# How a nanobody fits RsfS, side chain by side chain

The starting design was a 120-residue nanobody, modelled against the ribosomal silencing factor RsfS from Chloroflexota. The structures and binding effects described here were all predicted, and none was measured.

Target sequence: MNKLENSNSLDLSRRIVDIASDQKADDILLLDVRSQIYYTDFLVFFSMDTDRQINAVVRDIESQLKANGNTLYTKEGLAENGWVVMDFFDVIVHIFKPEVREIYQLEKFFEFGTELVRMI

Starting nanobody: QVQLQESGGGLVQAGGSLRLSCAASGSTSSILLNGWYRQAPGKEREQVAGISDNDVTGYADSVKGRFTISRDNDTVYLQMNSLKPEDTAVYYCAALVSRGGSSTMPLAYWGQGTQVTVSS

In silico complex, binder last:
């Protein structure tokens, strides 16, 4: 029996990566975590230097995904605190200022997930 | 809030065994992932083993077949067999905890560490 991956959530996660890359995000990481946790299928991490850049990429992600029928479930955190999370159910996006990312090192909890994309 | 306390470290000869324990207290029902990490002097902290809230396990290649992570209630264990001098490090347990039952903005908690020294 062939296993088919849920291509809709993978496609969603790749679109988020593309948006972040177009907005000049740093250190973009896409992880497949379906083998590790139940809460989501994919994690996206990237860094932005300023509050304005974080707010802009958040607006852009939300707008483009809503236009494709992907409604944001929750958003948490503030750009001025250097960490914002966007939850699209099957994909969770973590947006950090670089210094906050280095302190939390959240992705180290998922080193056994499958790294699908890594962009500097 | 979650507090983590490691125990079970010590000095052991190569080929020997140790069992590390990590007792969790506080709001432990919100733990998504537990992990064991190690840090040797002058090196980056690396994940050794992980276990999810649904008991999915993962291991670093350097310890596969020798180390086993397990959980019993609020205590996480690392059974370390066939120890080698290169396993010498401070071992930390860690927990990734969801806020309010949500996984959207998890918090990382770290123990204080326990020294493991493997002599040749």

Numbering runs sequentially along each chain and follows no antibody scheme. The nanobody's CDR1 and CDR2 lay along the target loop from Gln36 to Tyr39. Its CDR3 reached from the target's Glu76 and Trp83 to a hydrophobic patch made of Leu106, Phe109 and Phe110. Framework residues joined in, with the binder's Tyr37 against the target's Lys108, Gln47 against Glu111 and Phe112, and Trp110 against Phe109.

Every mutation was made in the binder. Each variant was built on and compared with the baseline, meaning the best design up to that point.

## The Phe109 patch and its surroundings

The first variant changed Leu96 to Gln in CDR3, where the leucine rested against the target's Leu106, Phe109 and Phe110. Compared with the baseline, this produced far looser predicted binding. The complex could not be modelled with confidence, so there were no new contacts to read. Glutamine is close to leucine in size, but its amide needs hydrogen-bond partners, which these greasy side chains probably could not supply.

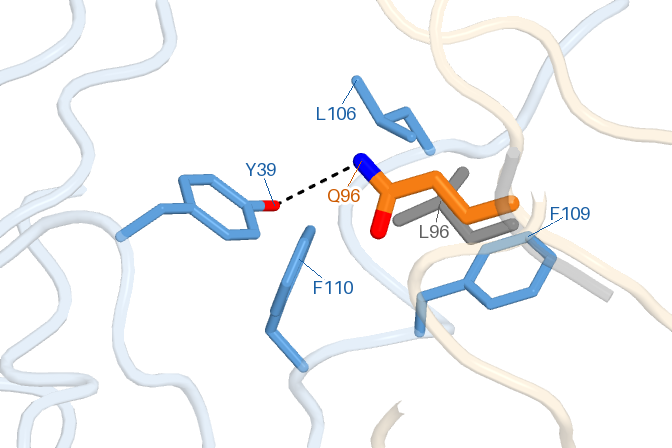
Leu96 to Gln near the target's Tyr39, Leu106, Phe109 and Phe110, with the old side chain in gray, the new one in orange and target residues in blue, as in all the close-ups. Only one of the repeated predictions is pictured each time, with dashes for its possible hydrogen bonds; the discussion ignores those that don't recur across predictions.

Leu96 to Ser put a smaller side chain in the same spot against the hydrophobic patch. It likely made the nanobody a much looser binder, and again no reliable placement emerged. Serine is both short and polar, so it presumably left the patch without the nonpolar cover that leucine had given it.

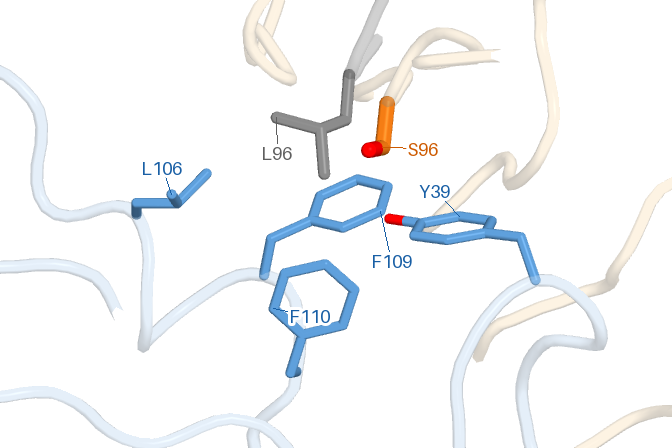
Leu96 to Ser, with the target's Tyr39, Leu106, Phe109 and Phe110.

In CDR1, Leu32 to Tyr was paired with Leu33 to Phe. Leu32 had leaned on the target's Tyr39, and Leu33 on Ile37, Phe109 and Phe110. The predicted effect on binding was unfavorable. Tyr32 still met Tyr39, but Phe33 kept only Phe109. The binder's Tyr37 traded its contact and hydrogen bond with Lys108 for a contact with Phe109, and Leu96 lost the target's Leu106. The rings may have been too bulky to let the surfaces settle together, though neither mutation could be blamed individually.

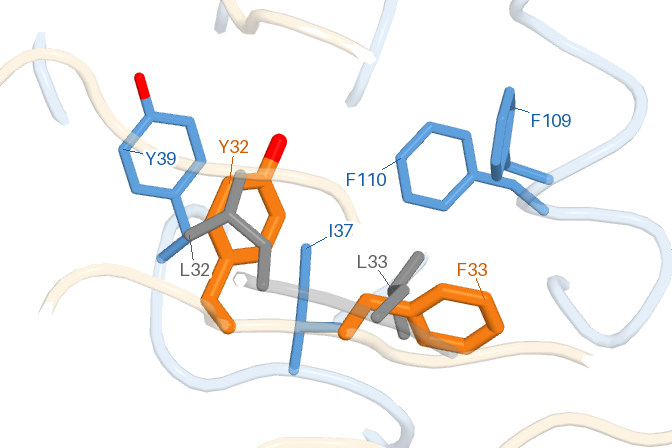
Leu32 to Tyr and Leu33 to Phe, with the target's Ile37, Tyr39, Phe109 and Phe110.

Tyr59 to Phe removed a hydroxyl from a CDR2 residue that only grazed the target's Phe112. This variant was predicted to be about as able to bind as the baseline, and it was not kept. Phe59 stayed just as peripheral, which suggests the hydroxyl had little to do. Over in CDR3, Ser103 left the target's Tyr39, and both Ser103 and the backbone of Thr104 gained hydrogen bonds to Glu76, to no evident advantage.

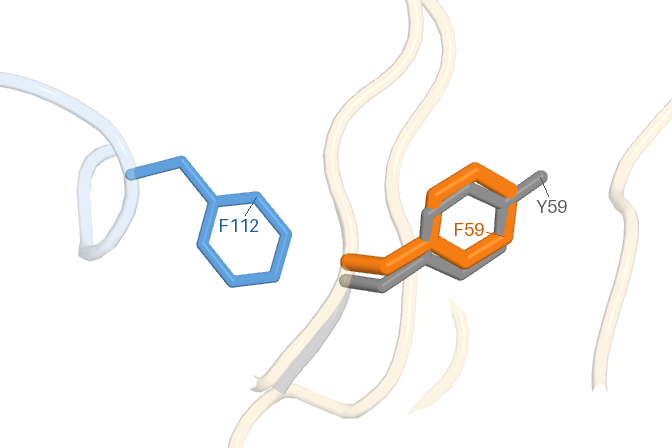
Tyr59 to Phe beside the target's Phe112.

Another variant combined Gly50 to Thr with Leu96 to Pro. Gly50, in CDR2, had only brushed the target's Phe112, while Leu96 covered Leu106, Phe109 and Phe110. The computed consequence for complex formation was a loss, and the binder's position was too uncertain to assign contacts. Proline lacks leucine's reach and constrains the backbone, which could account for the result, but the threonine may have contributed too.

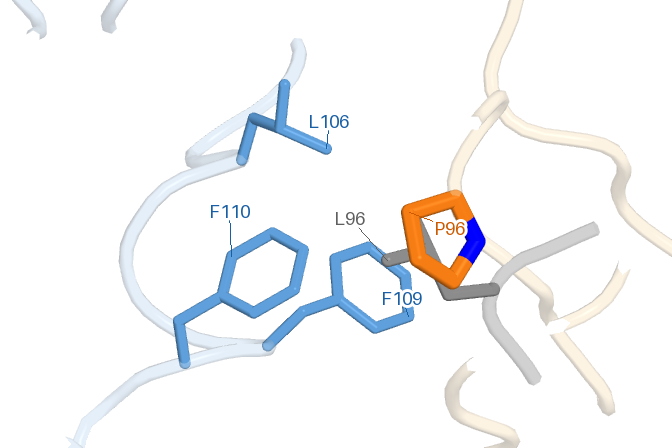
Leu96 to Pro, one of this variant's two mutations, with the target's Leu106, Phe109 and Phe110.

## The Gln36 loop and the Glu76 strand

Val56 to Arg in CDR2 came together with Thr104 to Ala in CDR3. The valine had touched the target's Gln36, and the threonine had hydrogen-bonded to Glu76 and rested against Asp87. Predicted affinity improved, and this variant became the baseline. Arg56 kept the Gln36 contact and added hydrogen bonds to the backbone of the target's Arg34 and Ile37. Ala104 settled against Ile92, while the binder's Leu33 slipped off Ile37. Arginine's long reach and hydrogen-bond donors plausibly suited a loop with exposed carbonyls, and alanine's methyl suited an isoleucine neighbor. Either could have driven the gain.

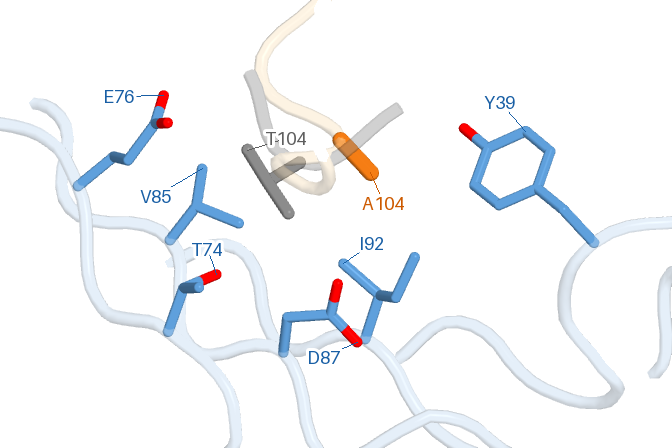
Thr104 to Ala, one of this variant's two mutations, with the target's Tyr39, Thr74, Glu76, Val85, Asp87 and Ile92.

## The Phe109 patch, Tyr104 and Tyr39

On the new baseline, Leu96 to Arg replaced the leucine lying against the target's Leu106, Phe109 and Phe110. It produced much looser binding in the prediction, with no trustworthy arrangement of the two proteins. Burying a charge among nonpolar side chains is costly. Taken with glutamine, serine and proline, the result suggested that this position needed a hydrophobic side chain with leucine's reach.

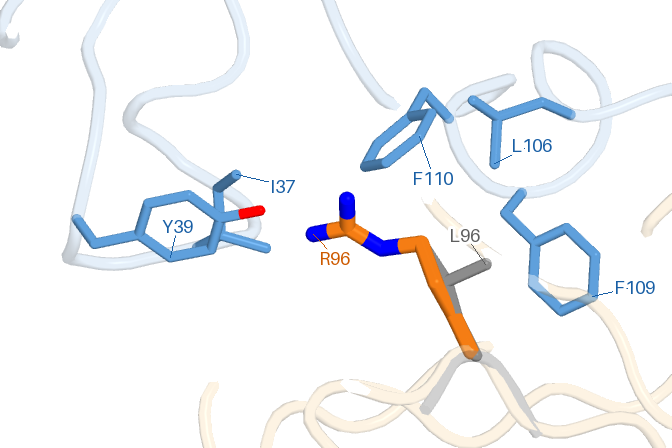
Leu96 to Arg, with the variant laid onto the earlier design's pose beside the target's Ile37, Tyr39, Leu106, Phe109 and Phe110.

Ala94 to Phe enlarged a CDR3 residue whose methyl group touched the target's Phe109. This likely made the nanobody a far looser binder than the baseline. Phe94 reached both Tyr104 and Phe109 on the target, but the whole nanobody sat in a different pose. The original arrangement probably had no room for a ring there, so the added contact came at the expense of the overall fit.

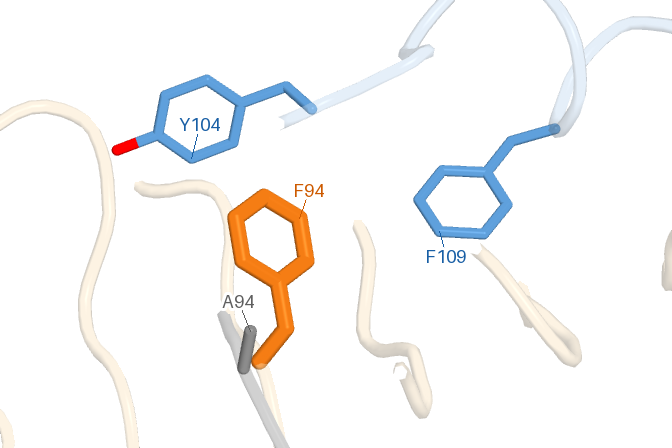
Ala94 to Phe, with the old binder laid onto the new pose beside the target's Tyr104 and Phe109.

Leu32 to Asn altered the CDR1 residue that lay against the target's Tyr39. Its modelled effect on binding was unfavorable. Asn32 still touched Tyr39, so the contacts alone did not explain the decline. A small polar amide may simply have been a poorer partner than leucine for an aromatic ring.

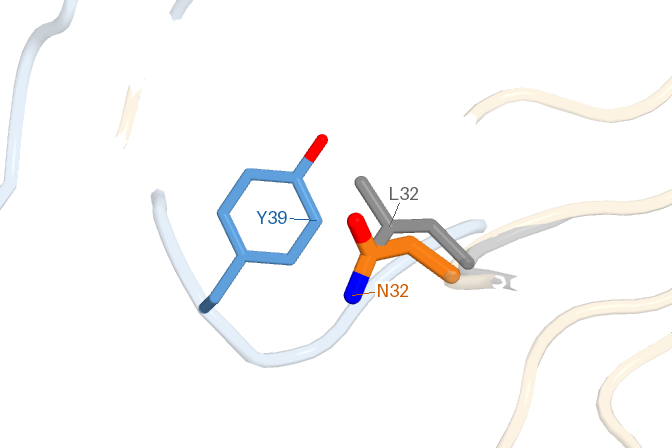
Leu32 to Asn beside the target's Tyr39.

Ala108 to Pro changed another CDR3 alanine that touched the target's Phe109. The variant was predicted to be far better able to bind, and it became the baseline. Pro108 met the target's Tyr104 as well as Phe109. Next door, the binder's Leu107 gained contacts with Trp83 and Tyr104, and Leu33 regained Ile37. Proline sits well against aromatic rings, and its restricted backbone may also have held CDR3 in a shape that matched this surface.

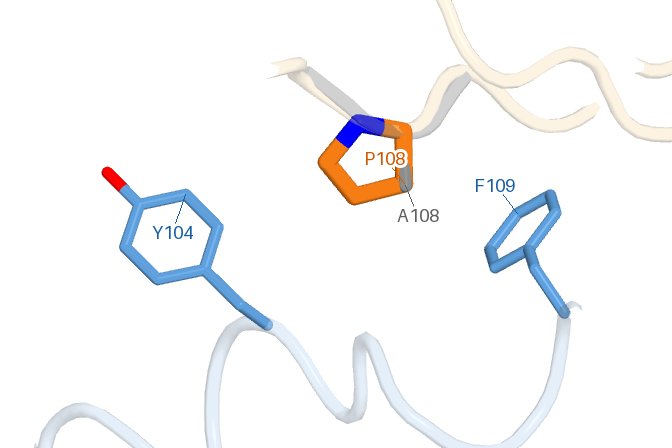
Ala108 to Pro, with the target's Tyr104 and Phe109.

Leu33 to Thr was then combined with Arg56 to Ser. Leu33 had bridged the target's Ile37, Phe109 and Phe110, while Arg56 touched Gln36 and hydrogen-bonded to the backbone of Arg34. The predicted consequence was a large loss of binding. Thr33 only skimmed Ile37 and Phe109, and Ser56 scarcely reached Ser35. The binder's Pro106 gained a contact with the target's Leu106, evidently too little to compensate. Both replacements seemed too short to do their predecessors' work, although their shares of the loss could not be separated.

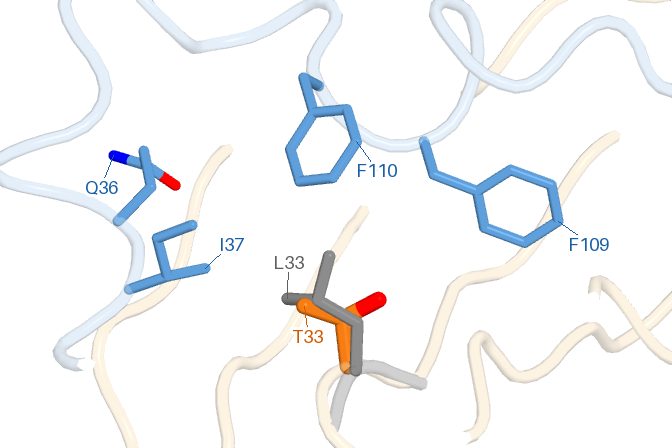
Leu33 to Thr, one of this variant's two mutations, with the target's Gln36, Ile37, Phe109 and Phe110.

## CDR3 and CDR2, from Trp83 to Ser35

Pro106 to Trp put the largest side chain at a CDR3 position that, in this baseline, made only glancing contact with the target's Trp83, His94 and Leu106. Computed affinity improved, and the mutation was carried forward. Trp106 reached the target's Tyr39, Leu43, Ile92 and Phe110, apparently filling a hydrophobic hollow that proline had left open. The neighboring binder residues also rearranged. Ser102 switched its hydrogen bond from Glu76 to Tyr73, while Ser103 and the backbone of Ala104 bonded to Glu76 and gave up side-on contacts with Tyr39 and Asp87, respectively.

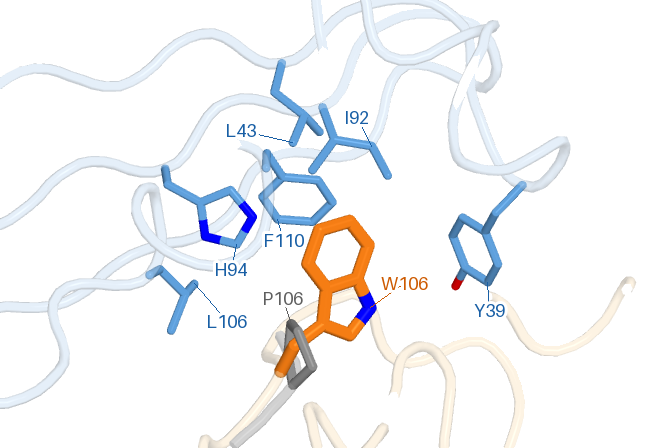
Pro106 to Trp, with the target's Tyr39, Leu43, Ile92, His94, Leu106 and Phe110.

In CDR2, Arg56 to Asn was paired with Gly58 to Arg. Arg56 had engaged the target's Gln36 and the backbone of Arg34, whereas Gly58 had hardly met Phe112. The pair produced roughly equivalent predicted binding, so the baseline stayed. Asn56 hydrogen-bonded to the backbone of the target's Ser35, and Arg58 bonded to Ser35 and lay against Phe112. The new contacts may have offset the lost ones, suggesting that this loop could be held in more than one way.

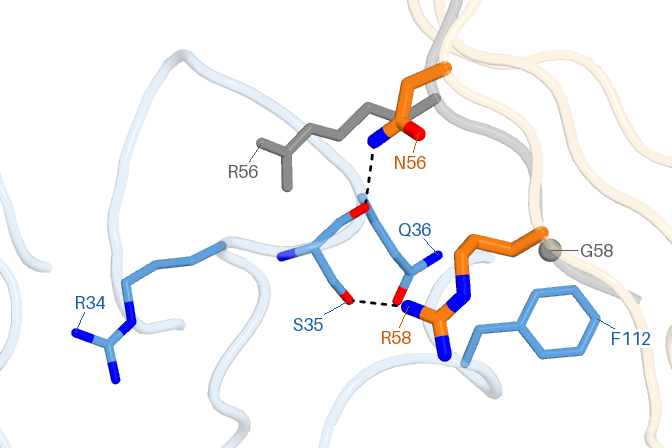
Arg56 to Asn and Gly58 to Arg, with the target's Arg34, Ser35, Gln36 and Phe112.

Leu107 to Arg introduced a charge where CDR3 rested on the target's Trp83 and Tyr104. It likely made the nanobody neither appreciably tighter nor looser as a binder, and leucine was retained. Arg107 touched the same rings. Its long hydrocarbon stem could probably stand in for leucine while the charged tip stayed within reach of water.

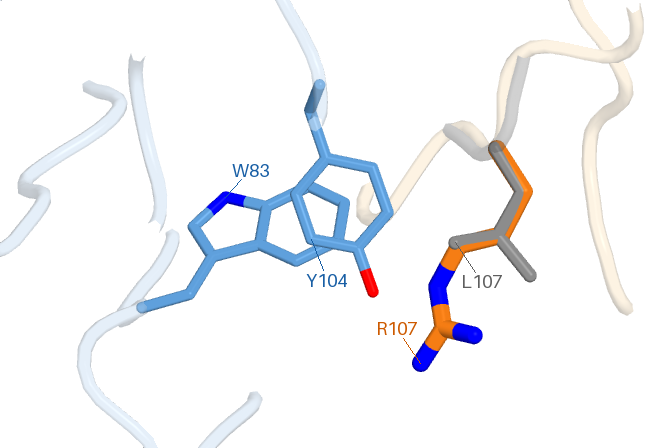
Leu107 to Arg, with the target's Trp83 and Tyr104.

Ser103 to Asn came with Leu107 to Val. Ser103 had hydrogen-bonded to the target's Glu76 and, through its backbone, to Tyr39, while Leu107 lay against Trp83 and Tyr104. The expected effect on binding was unfavorable. Neither new residue held a consistent contact with the target, and the binder's Ser102 lost its hydrogen bond to Tyr73. Valine may have been too short to reach the rings and asparagine too large for its place in the loop, but neither was tried alone.

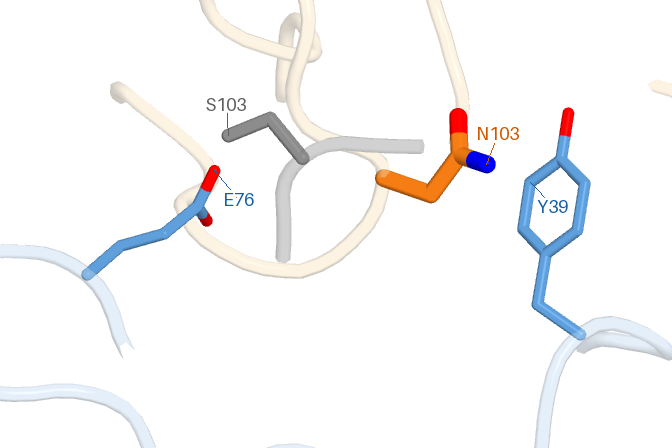
Ser103 to Asn, one of this variant's two mutations, with the target's Tyr39 and Glu76.

Ser52 to Asn changed a CDR2 residue that hydrogen-bonded to the backbone of the target's Gln36. The modelled variant was about as able to bind as the baseline and was set aside. Asn52 kept that bond and also pressed against Gln36, while the binder's Arg56 lost its contact there. Trp106 picked up the target's Ile37, and Ser102 lost its bond to Tyr73. Either small polar side chain appeared able to serve at position 52.

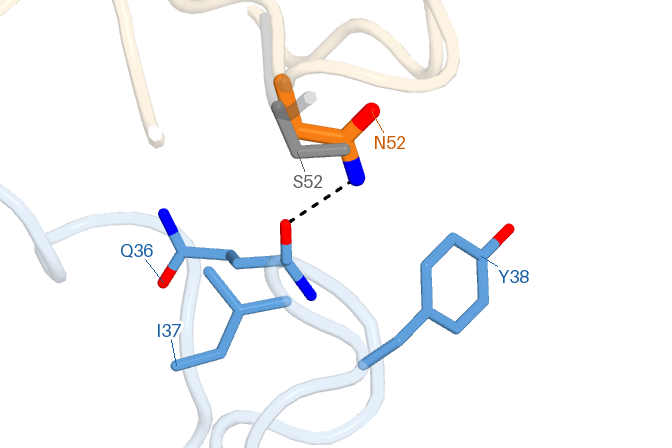
Ser52 to Asn, with the target's Gln36, Ile37 and Tyr38.

Ser103 to Gly removed the side chain that bonded to the target's Glu76, at a residue whose backbone also bonded to Tyr39. The prediction showed essentially no difference in binding, and the baseline stood. Gly103 preserved the backbone bond. Elsewhere in the binder, Ser52 gained a contact with Ile37 and Arg56 with Ile37 and Tyr38, while Asn54 lost Tyr38 and Ser102 lost its bond to Tyr73. The serine hydroxyl therefore seemed dispensable.

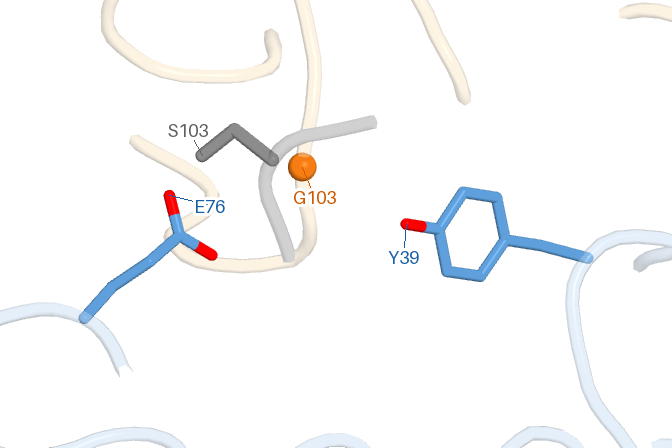
Ser103 to Gly, with the target's Tyr39 and Glu76.

## The whole interface

The best design overall carried Val56 to Arg, Thr104 to Ala, Pro106 to Trp and Ala108 to Pro. It was predicted to bind far better than the starting nanobody, and its interface was modelled with confidence.

Final nanobody: QVQLQESGGGLVQAGGSLRLSCAASGSTSSILLNGWYRQAPGKEREQVAGISDNDRTGYADSVKGRFTISRDNDTVYLQMNSLKPEDTAVYYCAALVSRGGSSAMWLPYWGQGTQVTVSS

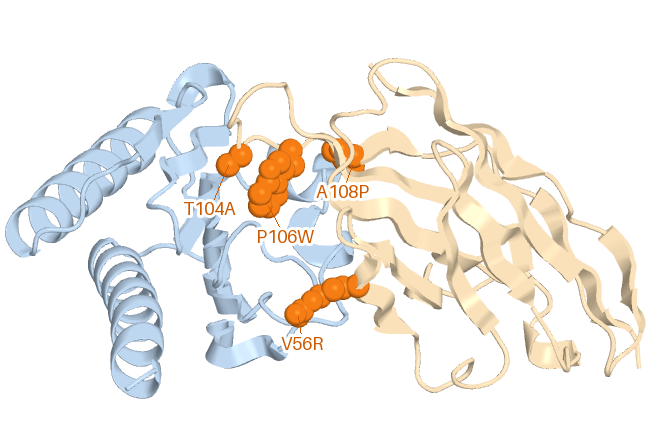
The final complex, with the target in pale blue, the binder in pale orange and the side chains that differ from the start as orange spheres.

The predictions favored a closely fitted hydrophobic cover over the target's Leu106, Phe109 and Phe110. On the binder, that meant leucines at 96 and 33, a small residue at 94, and proline at 108 against Tyr104 and Phe109. Tryptophan suited position 106, where it reached toward Leu43 and Ile92. Leucine was preferred at 32, and position 107 accepted leucine or arginine, both long enough to meet Trp83 and Tyr104. Met105 and the framework contacts were never varied, so their importance remained untested.

Along the target's Arg34 to Ile37 loop, the models favored polar side chains able to hydrogen-bond to the backbone, such as serine or asparagine at 52 and arginine at 56, though that arginine's benefit was never separated from alanine's at 104. They argued against polar or charged residues at 96, a ring at 94, paired aromatics at 32 and 33, and shortening 33 and 56 together. Extra bulk was favored where the target seemed to have an unfilled hollow, and disfavored where the fit already looked close.